Q: The target is a bacterial VOC domain-containing protein: MSDTTTAATAITGVDATFYLVQDFRRAKAYWCDVMGLTPTLEGDQSVEFTLNDGATFGLYHMSDDSFHASGGVMFTVADVREAVTMYRDRGARIDEEVLDTPFCLMAFGEDTEGNTFILHQRK

The starting binder is a nanobody, numbered sequentially like the target: EVQLQASGGGLVQAGGSLRLSCAASRSIRSIRFMGWYRQAPGKQRELVASIVNNGFTEYPDSVKGRFAISRDNAENTVYLQMNSLKPEDTAVYYCNTYVRGGRQFWGQGTQVTVSS

Co-folded model of the target and the binder:
Amino acid sequence: MSDTTTAATAITGVDATFYLVQDFRRAKAYWCDVMGLTPTLEGDQSVEFTLNDGATFGLYHMSDDSFHASGGVMFTVADVREAVTMYRDRGARIDEEVLDTPFCLMAFGEDTEGNTFILHQRK
Amino acid sequence: EVQLQASGGGLVQAGGSLRLSCAASRSIRSIRFMGWYRQAPGKQRELVASIVNNGFTEYPDSVKGRFAISRDNAENTVYLQMNSLKPEDTAVYYCNTYVRGGRQFWGQGTQVTVSS
């Protein structure tokens, strides 16, 4: 019996990062129209976006019993200060003050469902 | 407005440990970022540990592996565990928060002195 990870069994990537959403139409509209993402795969109650780096971000509606707002996604942007201005002008729920640390610039936001995210710019 | 109360400083021998606490006046669930900074006499204030609301932590190389930041939502407190202390760690340590809505707050400092 093999105890070695093989090509067929190895974890080789992350296919998607996603948020659960309570109101799918509302959430999709926010991420598409406000945050400017273009769907690359659509279902009746799900959507995926393939970002410029090839990563997949998605939204999935689940029953009310399964819904919990979450966080943890840090999105890369080239210029956080310009991004905050632009997205807030579109109605994004992003705090106006950018946090400036020795490591990075961060802007904190959330979607219509209470999911939190960070716009992140490495120094 | 969030009031922060830092404590746990003191005098310790090189190689020893200290645990700093930063107690918040309201629930830390609204806190998006918590940072520990230090300032030695004649030096600029520097970040030594940070934690964001998603749990991501960062440390400069000078303390990585020796310092650990953590949070306790039930006690509205953020901790800095400092191990393997060196005389170079001597400084006044400050905690700082960034809360929902984009406001930042600072605690008063607590002195840490590491003797050789």
């Amino acid at each position: 019996m093999s105890d070695t990870t093989t090509a067929a069994t190895a974890i080789t990537g992350v296919d998607a990062t996603f948020y659960l959403v309570q109101d799918f139409r509302r959430a999709k509209a926010y991420w598409c129209d406000v945050m400017g993402l273009t769907p690359t795969l659509e279902g009746d109650q799900s959507v995926e976006f393939t970002l410029n780096d090839g990563a997949t971000f998605g939204l999935y509606h689940m029953s009310d019993d399964s819904f919990h707002a979450s966080g943890g996604v840090m999105f890369t942007v080239a210029d956080v200060r310009e991004a905050v201005t632009m997205y807030r002008d579109r109605g994004a729920r992003i705090d106006e003050e950018v946090l400036d640390t020795p490591f990075c610039l961060m802007a904190f936001g959330e979607d219509t469902e209470g999911n939190t995210f960070i716009l992140h710019q490495r120094k | 407005e969030v009031q922060l109360q830092a404590s746990g400083g003191g005098l310790v021998q090189a190689g020893g440990s200290l645990r700093l606490s930063c107690a918040a006046s309201r629930s830390i669930r609204s806190i998006r970022f918590m940072g520990w900074y230090r300032q030695a006499p004649g030096k600029q204030r520097e970040l030594v540990a940070s934690i964001v609301n998603n749990g991501f932590t960062e440390y400069p190389d000078s303390v990585k592996g020796r310092f650990a930041i953590s949070r306790d939502n039930a006690e509205n407190t953020v901790y800095l565990q400092m191990n393997s202390l060196k005389p170079e760690d001597t400084a006044v340590y400050y905690c700082n928060t960034y809360v929902r809505g984009g406001r930042q707050f600072w605690g008063q400092g607590t002195q840490v002195t590491v003797s050789s």

A: All structures and outcomes here are model predictions, and none is an experimental measurement.

Q: What does N54→V do in the binder's CDR2?

A: It gives a poorer predicted binder. N54 rests against target G72 and hydrogen-bonds to its backbone, while the variant has no reliable placement on the target. Valine's side chain cannot make that bond, which may explain the loss. The starting design remains the incumbent.

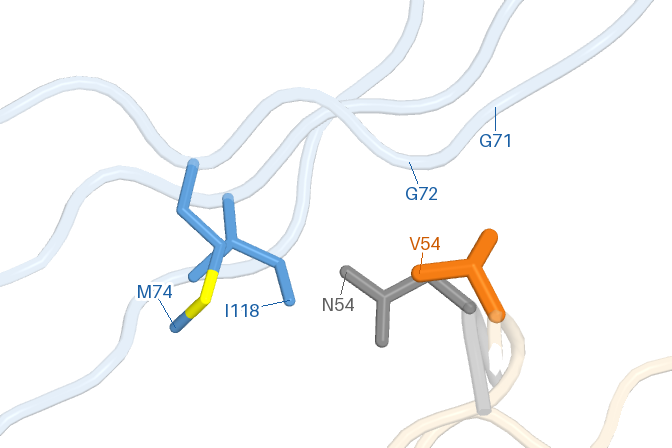
N54→V near target G71, G72, M74 and I118, with the old side chain gray, the new one orange and target residues blue. In every panel, a dashed line is a polar contact in that particular model; the text counts only contacts that most of the models share.

Q: How about N54→R with Y98→R and G102→L, both in CDR3?

A: Predicted binding is far poorer, and the changes are dropped. Binder Y98 normally lies against target E97, L99 and F108 and hydrogen-bonds to the E97 backbone, whereas G102 only grazes D95 and E97. With N54 also replaced and no trustworthy pose, the blame cannot be divided.

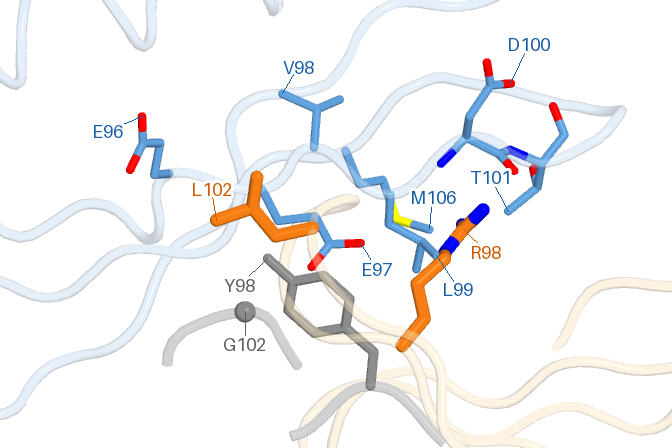
Y98→R and G102→L laid onto the earlier design's pose, near target E97, L99, T101 and M106.

Q: And Y98→M alone?

A: This is a better predicted binder and becomes the incumbent. Methionine gives up the backbone hydrogen bond but still covers target E97, L99 and F108, so a flexible, nonpolar chain seems to suit this patch. Elsewhere, binder R32 gains a salt bridge to target E110, which may contribute, and binder F33 loses touch with target M106.

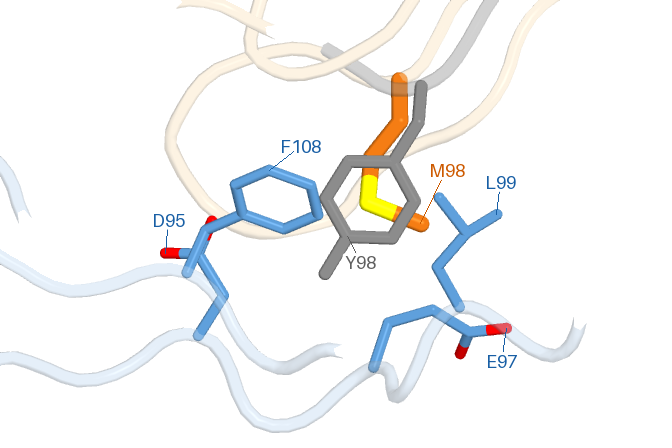
Y98→M beside target D95, E97, L99 and F108.

Q: What happens with R32→F in CDR1?

A: The variant is a far poorer predicted binder and is set aside. R32 pairs with target D95 and E110 and leans on F108. Phenylalanine could plausibly meet F108, but offers nothing to the two acids, and no dependable pose emerges.

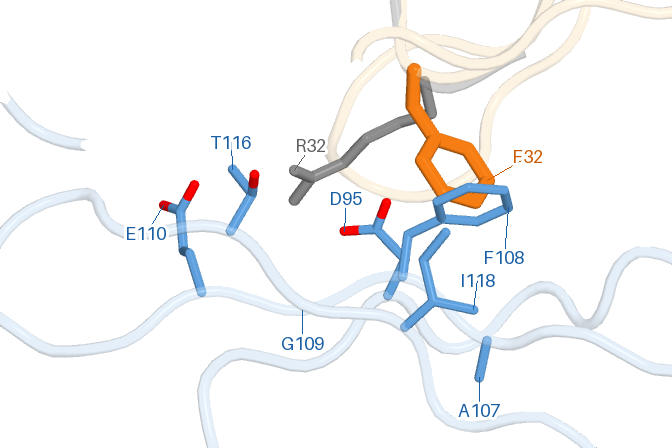
R32→F laid onto the earlier design's pose, near target D95, F108 and E110.

Q: Does F56→W in CDR2 matter?

A: Predicted binding is about the same. In the incumbent, F56 has no consistent contact, while the larger tryptophan reaches target M74. That extra touch apparently adds little, and F56 stays.

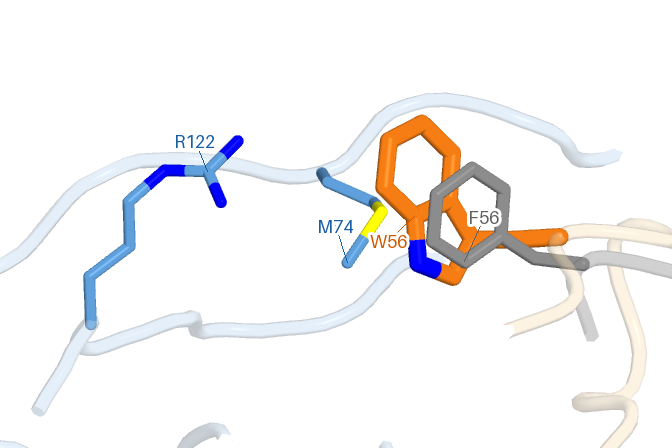
F56→W beside target M74 and R122.

Q: What about R100→T in CDR3?

A: The result is a poorer predicted binder. Binder R100 forms a salt bridge with target E110, which short, neutral threonine cannot replace. The variant's placement is uncertain, suggesting that the charge pair helps hold the loop. Arginine is retained.

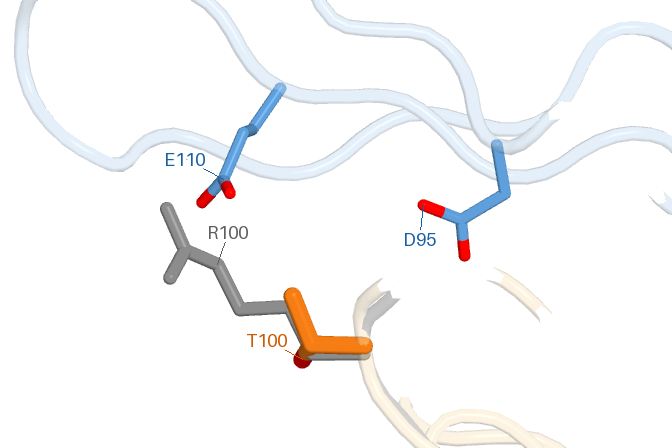
R100→T near target D95 and E110.

Q: How does M98→R fare?

A: It is a poorer predicted binder, so methionine stays. Arginine makes a salt bridge with target E97 and still touches L99, but loses methionine's contact with F108. Covering that hydrophobic surface seems to be worth more than the new charge pair.

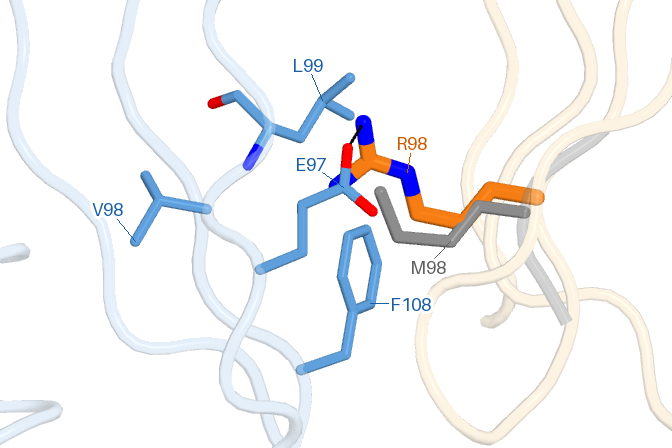
M98→R beside target E97, V98, L99 and F108.

Q: Suppose R32→V comes with N54→S and Y59→H in CDR2?

A: Together they make a far poorer predicted binder, and the incumbent stands. They replace the arginine paired with target D95 and E110, the asparagine against G72, and a tyrosine that just brushes F103. The variant cannot be placed with confidence, and no single change can be held responsible.

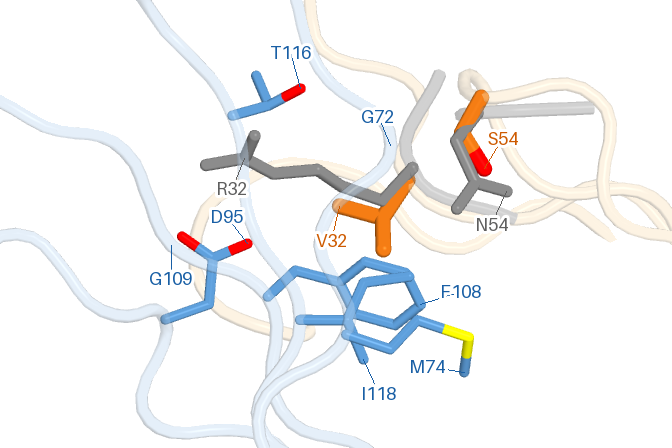
R32→V and N54→S laid onto the earlier design's pose, near target G72, M74, D95 and F108.

Q: What comes of R32→E and M34→F in CDR1, together with M98→Y?

A: A better predicted binder, and all three carry forward. Binder E32 keeps the contact with target F108 but gives up arginine's salt bridges. The restored Y98 hydrogen-bonds to target D95 and the E97 backbone, and lies against both residues as well as L99 and F108. Position 34 makes no lasting contact before or after.

Binder R100 now touches and pairs with target D95, F33 regains target M106, and V52 leaves target F108. R100 may be taking over a role from R32, but the credit belongs to the combination.

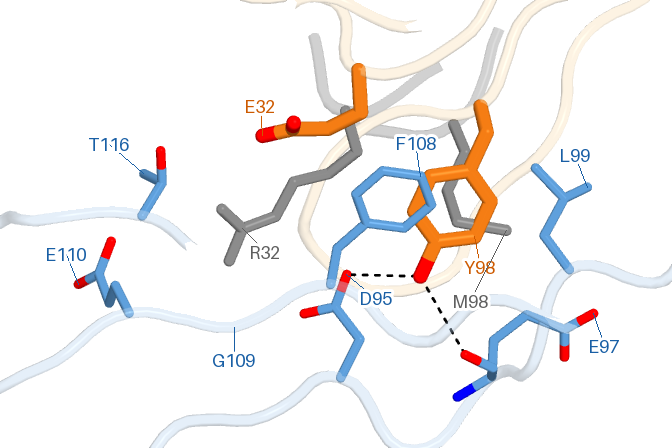
M98→Y and R32→E among target D95, E97, L99, F108 and E110.

Q: And S30→R in CDR1?

A: That gives a better predicted binder, which takes over as incumbent. Serine has no steady partner, whereas the long, positive arginine reaches target E110 for a salt bridge. Binder R100 also gains a hydrogen bond to the backbone of target R93. The benefit probably comes from adding a charge pair without displacing an existing contact.

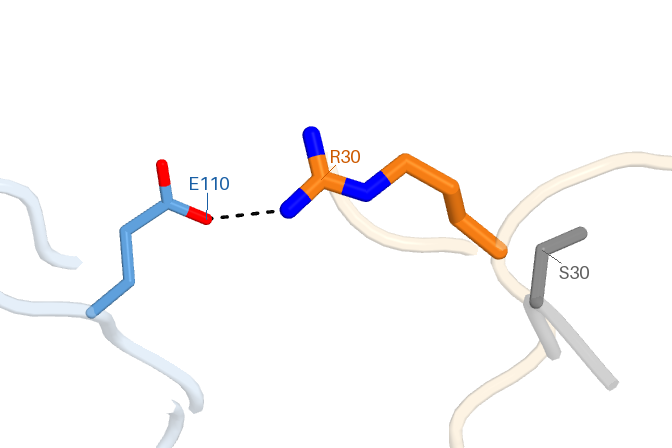
S30→R beside target E110.

Q: What is the effect of Y59→P?

A: The variant is a far poorer predicted binder and is not kept. Y59 only skims target F103, and proline makes no regular contact, so the contacts hardly explain a drop this large. Proline may distort the binder's backbone between E58 and P60, which also meet F103.

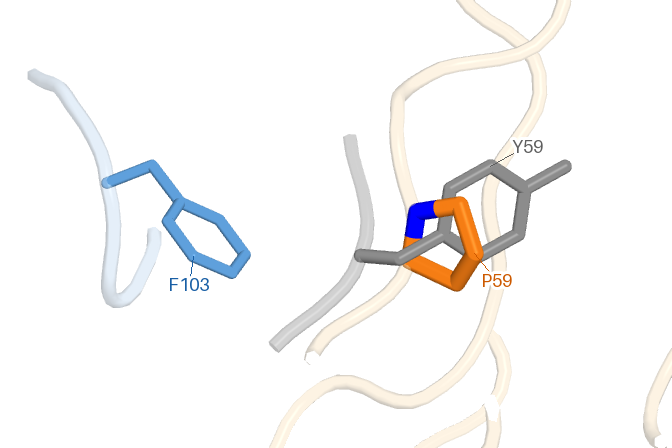
Y59→P near target F103.

Q: How do E32→T, F33→N and Y98→W do together?

A: They yield a far poorer predicted binder, leaving the incumbent in place. Binder F33 normally covers target L99, T101 and M106, while E32 and Y98 both meet F108. Polar asparagine may suit that surface badly and tryptophan may crowd it, but no convincing pose or isolated change settles this.

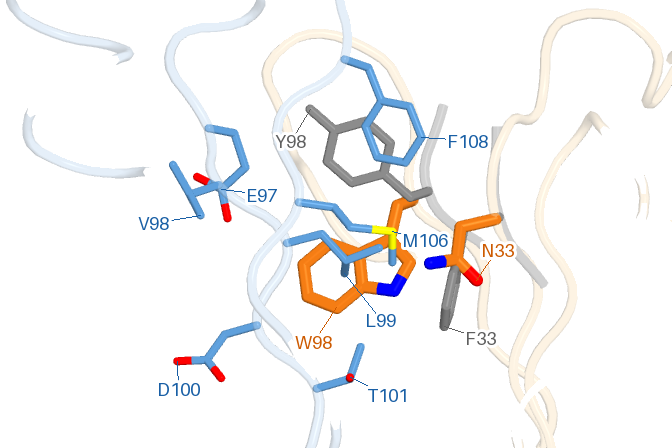
Y98→W and F33→N laid onto the earlier design's pose, near target E97, L99, T101, M106 and F108.

Q: What about G102→D in CDR3?

A: Predicted binding becomes far poorer, so glycine stays. In the incumbent, the G102 backbone hydrogen-bonds to target D95, while aspartate merely grazes E97. Binder Y98 loses its bond to the E97 backbone and R100 loses its hold on D95, although Q104 picks up target E97 and L99. An acid beside two target acids probably pushes the loop out of position.

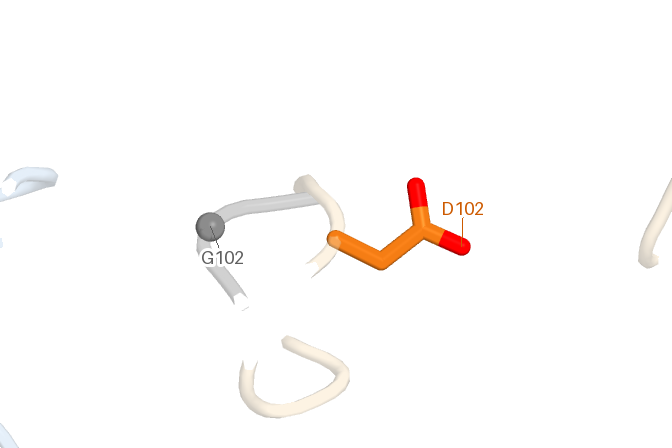
G102→D with the old binder laid onto the new pose and no target residue close enough to be drawn.

Q: And its neighbor, G101→P?

A: This is a far poorer predicted binder and is discarded. G101 hydrogen-bonds through its backbone to target D95, which proline scarcely touches, and binder R100 loses its bond to target R93. Proline lacks a backbone NH and restricts the turn, either of which could account for the result.

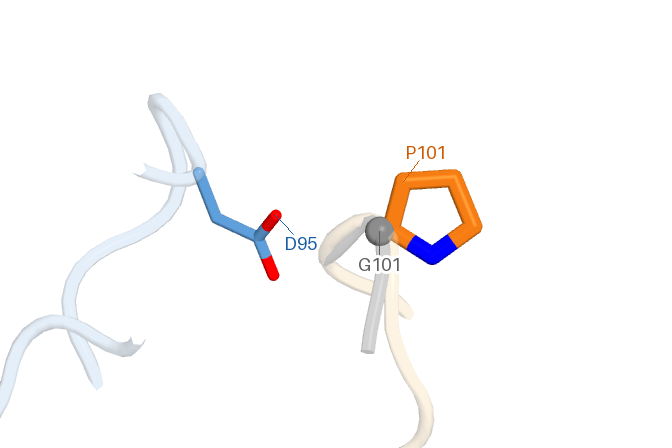
G101→P beside target D95.

Q: How does E32→M compare?

A: It makes a poorer predicted binder, and E32 remains. Both side chains rest on target F108, so the contacts do not explain the difference. Given the earlier result with phenylalanine, this position may prefer a long, charged side chain to a purely nonpolar one.

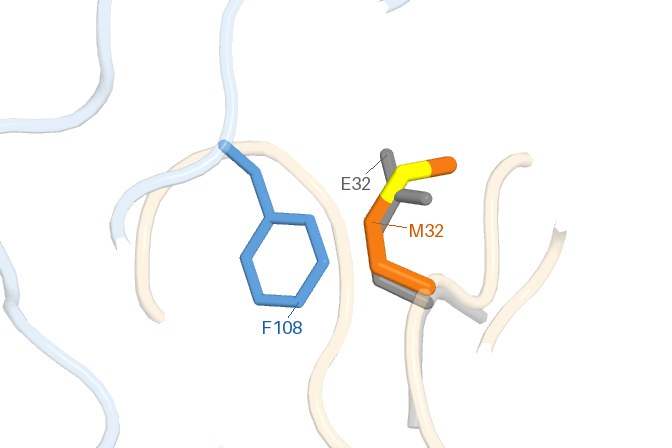
E32→M beside target F108.

Q: What does Y98→H do?

A: The variant is a far poorer predicted binder, so tyrosine is retained. Y98 both hydrogen-bonds to target D95 and E97 and covers L99 and F108. Histidine, shorter and more polar, may do neither job well, though the pose is too uncertain to tell.

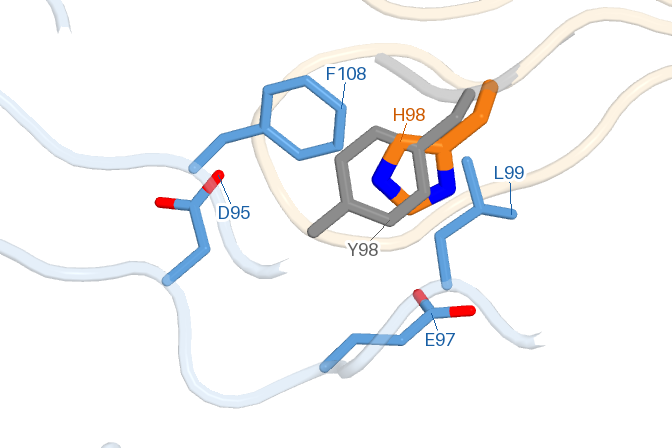
Y98→H near target D95, E97, L99 and F108.

Q: What if CDR2 takes N54→W, E58→S and Y59→N?

A: That set gives a far poorer predicted binder and is dropped. It replaces N54, which bonds to the target G72 backbone, along with E58, which lies against target F103, and Y59, which brushes it. No reliable pose remains. Losing N54 fits the earlier valine result, but its share here is unknown.

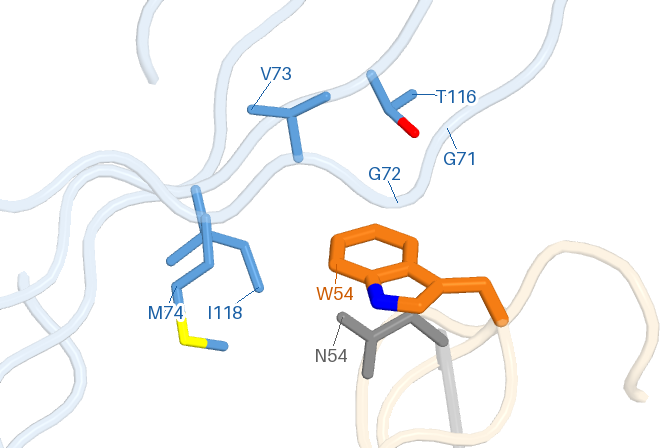
N54→W near target G71, G72, V73, M74 and I118.

Q: And Y98→F?

A: It is a poorer predicted binder, and the incumbent holds. The ring still covers target E97, L99 and F108 and also touches target V98, but the hydrogen bonds to D95 and the E97 backbone disappear. Binder R100 also slips off F108. The hydroxyl seems valuable in this setting, although methionine did well without one in the earlier background, where tyrosine had no bond to D95.

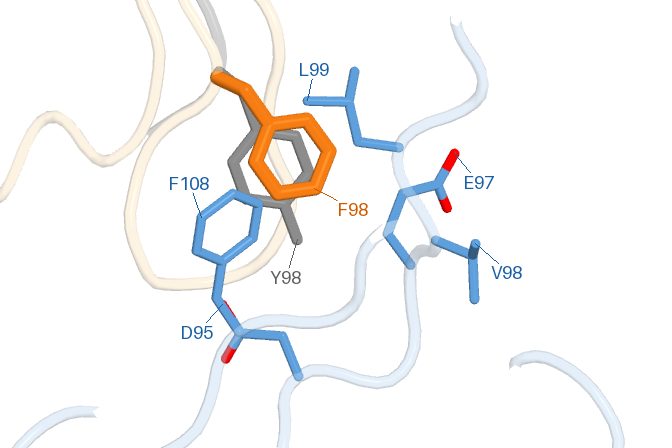
Y98→F beside target D95, E97, V98, L99 and F108.

Q: What happens with V52→I in CDR2?

A: Predicted binding is far poorer, and valine stays. Both residues sit against target M106, so the contacts give no explanation. The space may simply be too tight for one more carbon.

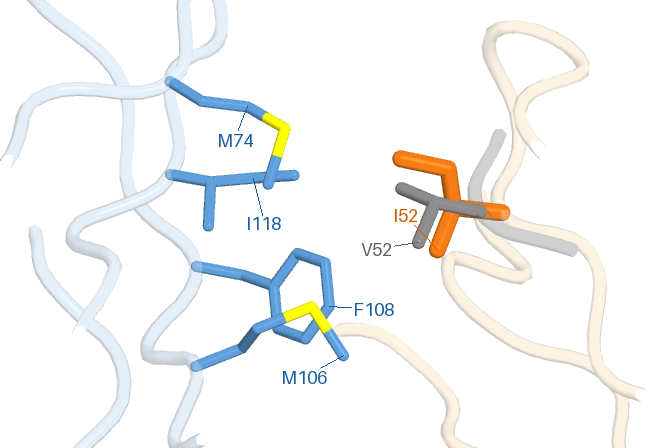
V52→I near target M74, M106, F108 and I118.

Q: Which design comes out best overall?

A: The one carrying S30→R, R32→E and M34→F, with position 98 back at tyrosine. It is a far better predicted binder than the start, and its interface is modelled with confidence: EVQLQASGGGLVQAGGSLRLSCAASRSIRRIEFFGWYRQAPGKQRELVASIVNNGFTEYPDSVKGRFAISRDNAENTVYLQMNSLKPEDTAVYYCNTYVRGGRQFWGQGTQVTVSS

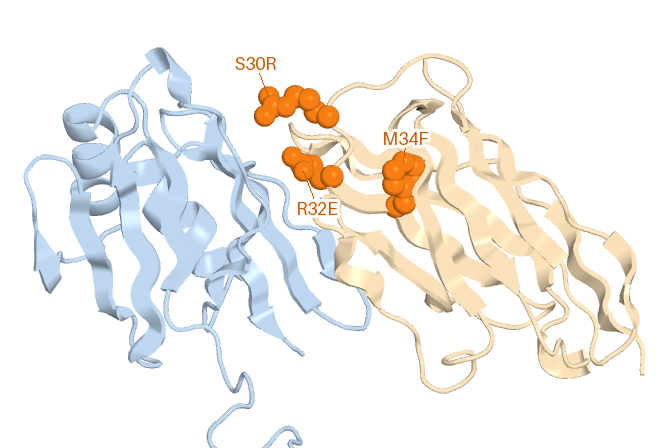
The whole final complex, with the target pale blue, the binder pale orange and side chains that differ from the start as orange spheres.

Q: What does this target want from a binder?

A: The predictions favor nonpolar cover for the target's strand residues L99, T101, M106 and F108, combined with partners for the acids D95 and E110. Binder F33 and Y98 supply much of the cover, and in the final setting tyrosine adds hydrogen bonds to D95 and E97. Arginines at binder positions 30 and 100 pair with E110, and R100 also pairs with D95. Glycines at 101 and 102 let the binder's backbone reach D95.

In CDR2, the predictions favor a small valine at 52 against target M106 and asparagine at 54 for the G72 backbone. Position 56 accepts phenylalanine or tryptophan near target M74. Binder L47, E58 and P60 flank target F103, though none is varied alone.

They disfavor proline at binder positions 59 and 101, aspartate at 102, extra bulk at 52, nonpolar replacements at 32, and arginine or histidine at 98. A new salt bridge looks most useful where it leaves the existing packing intact.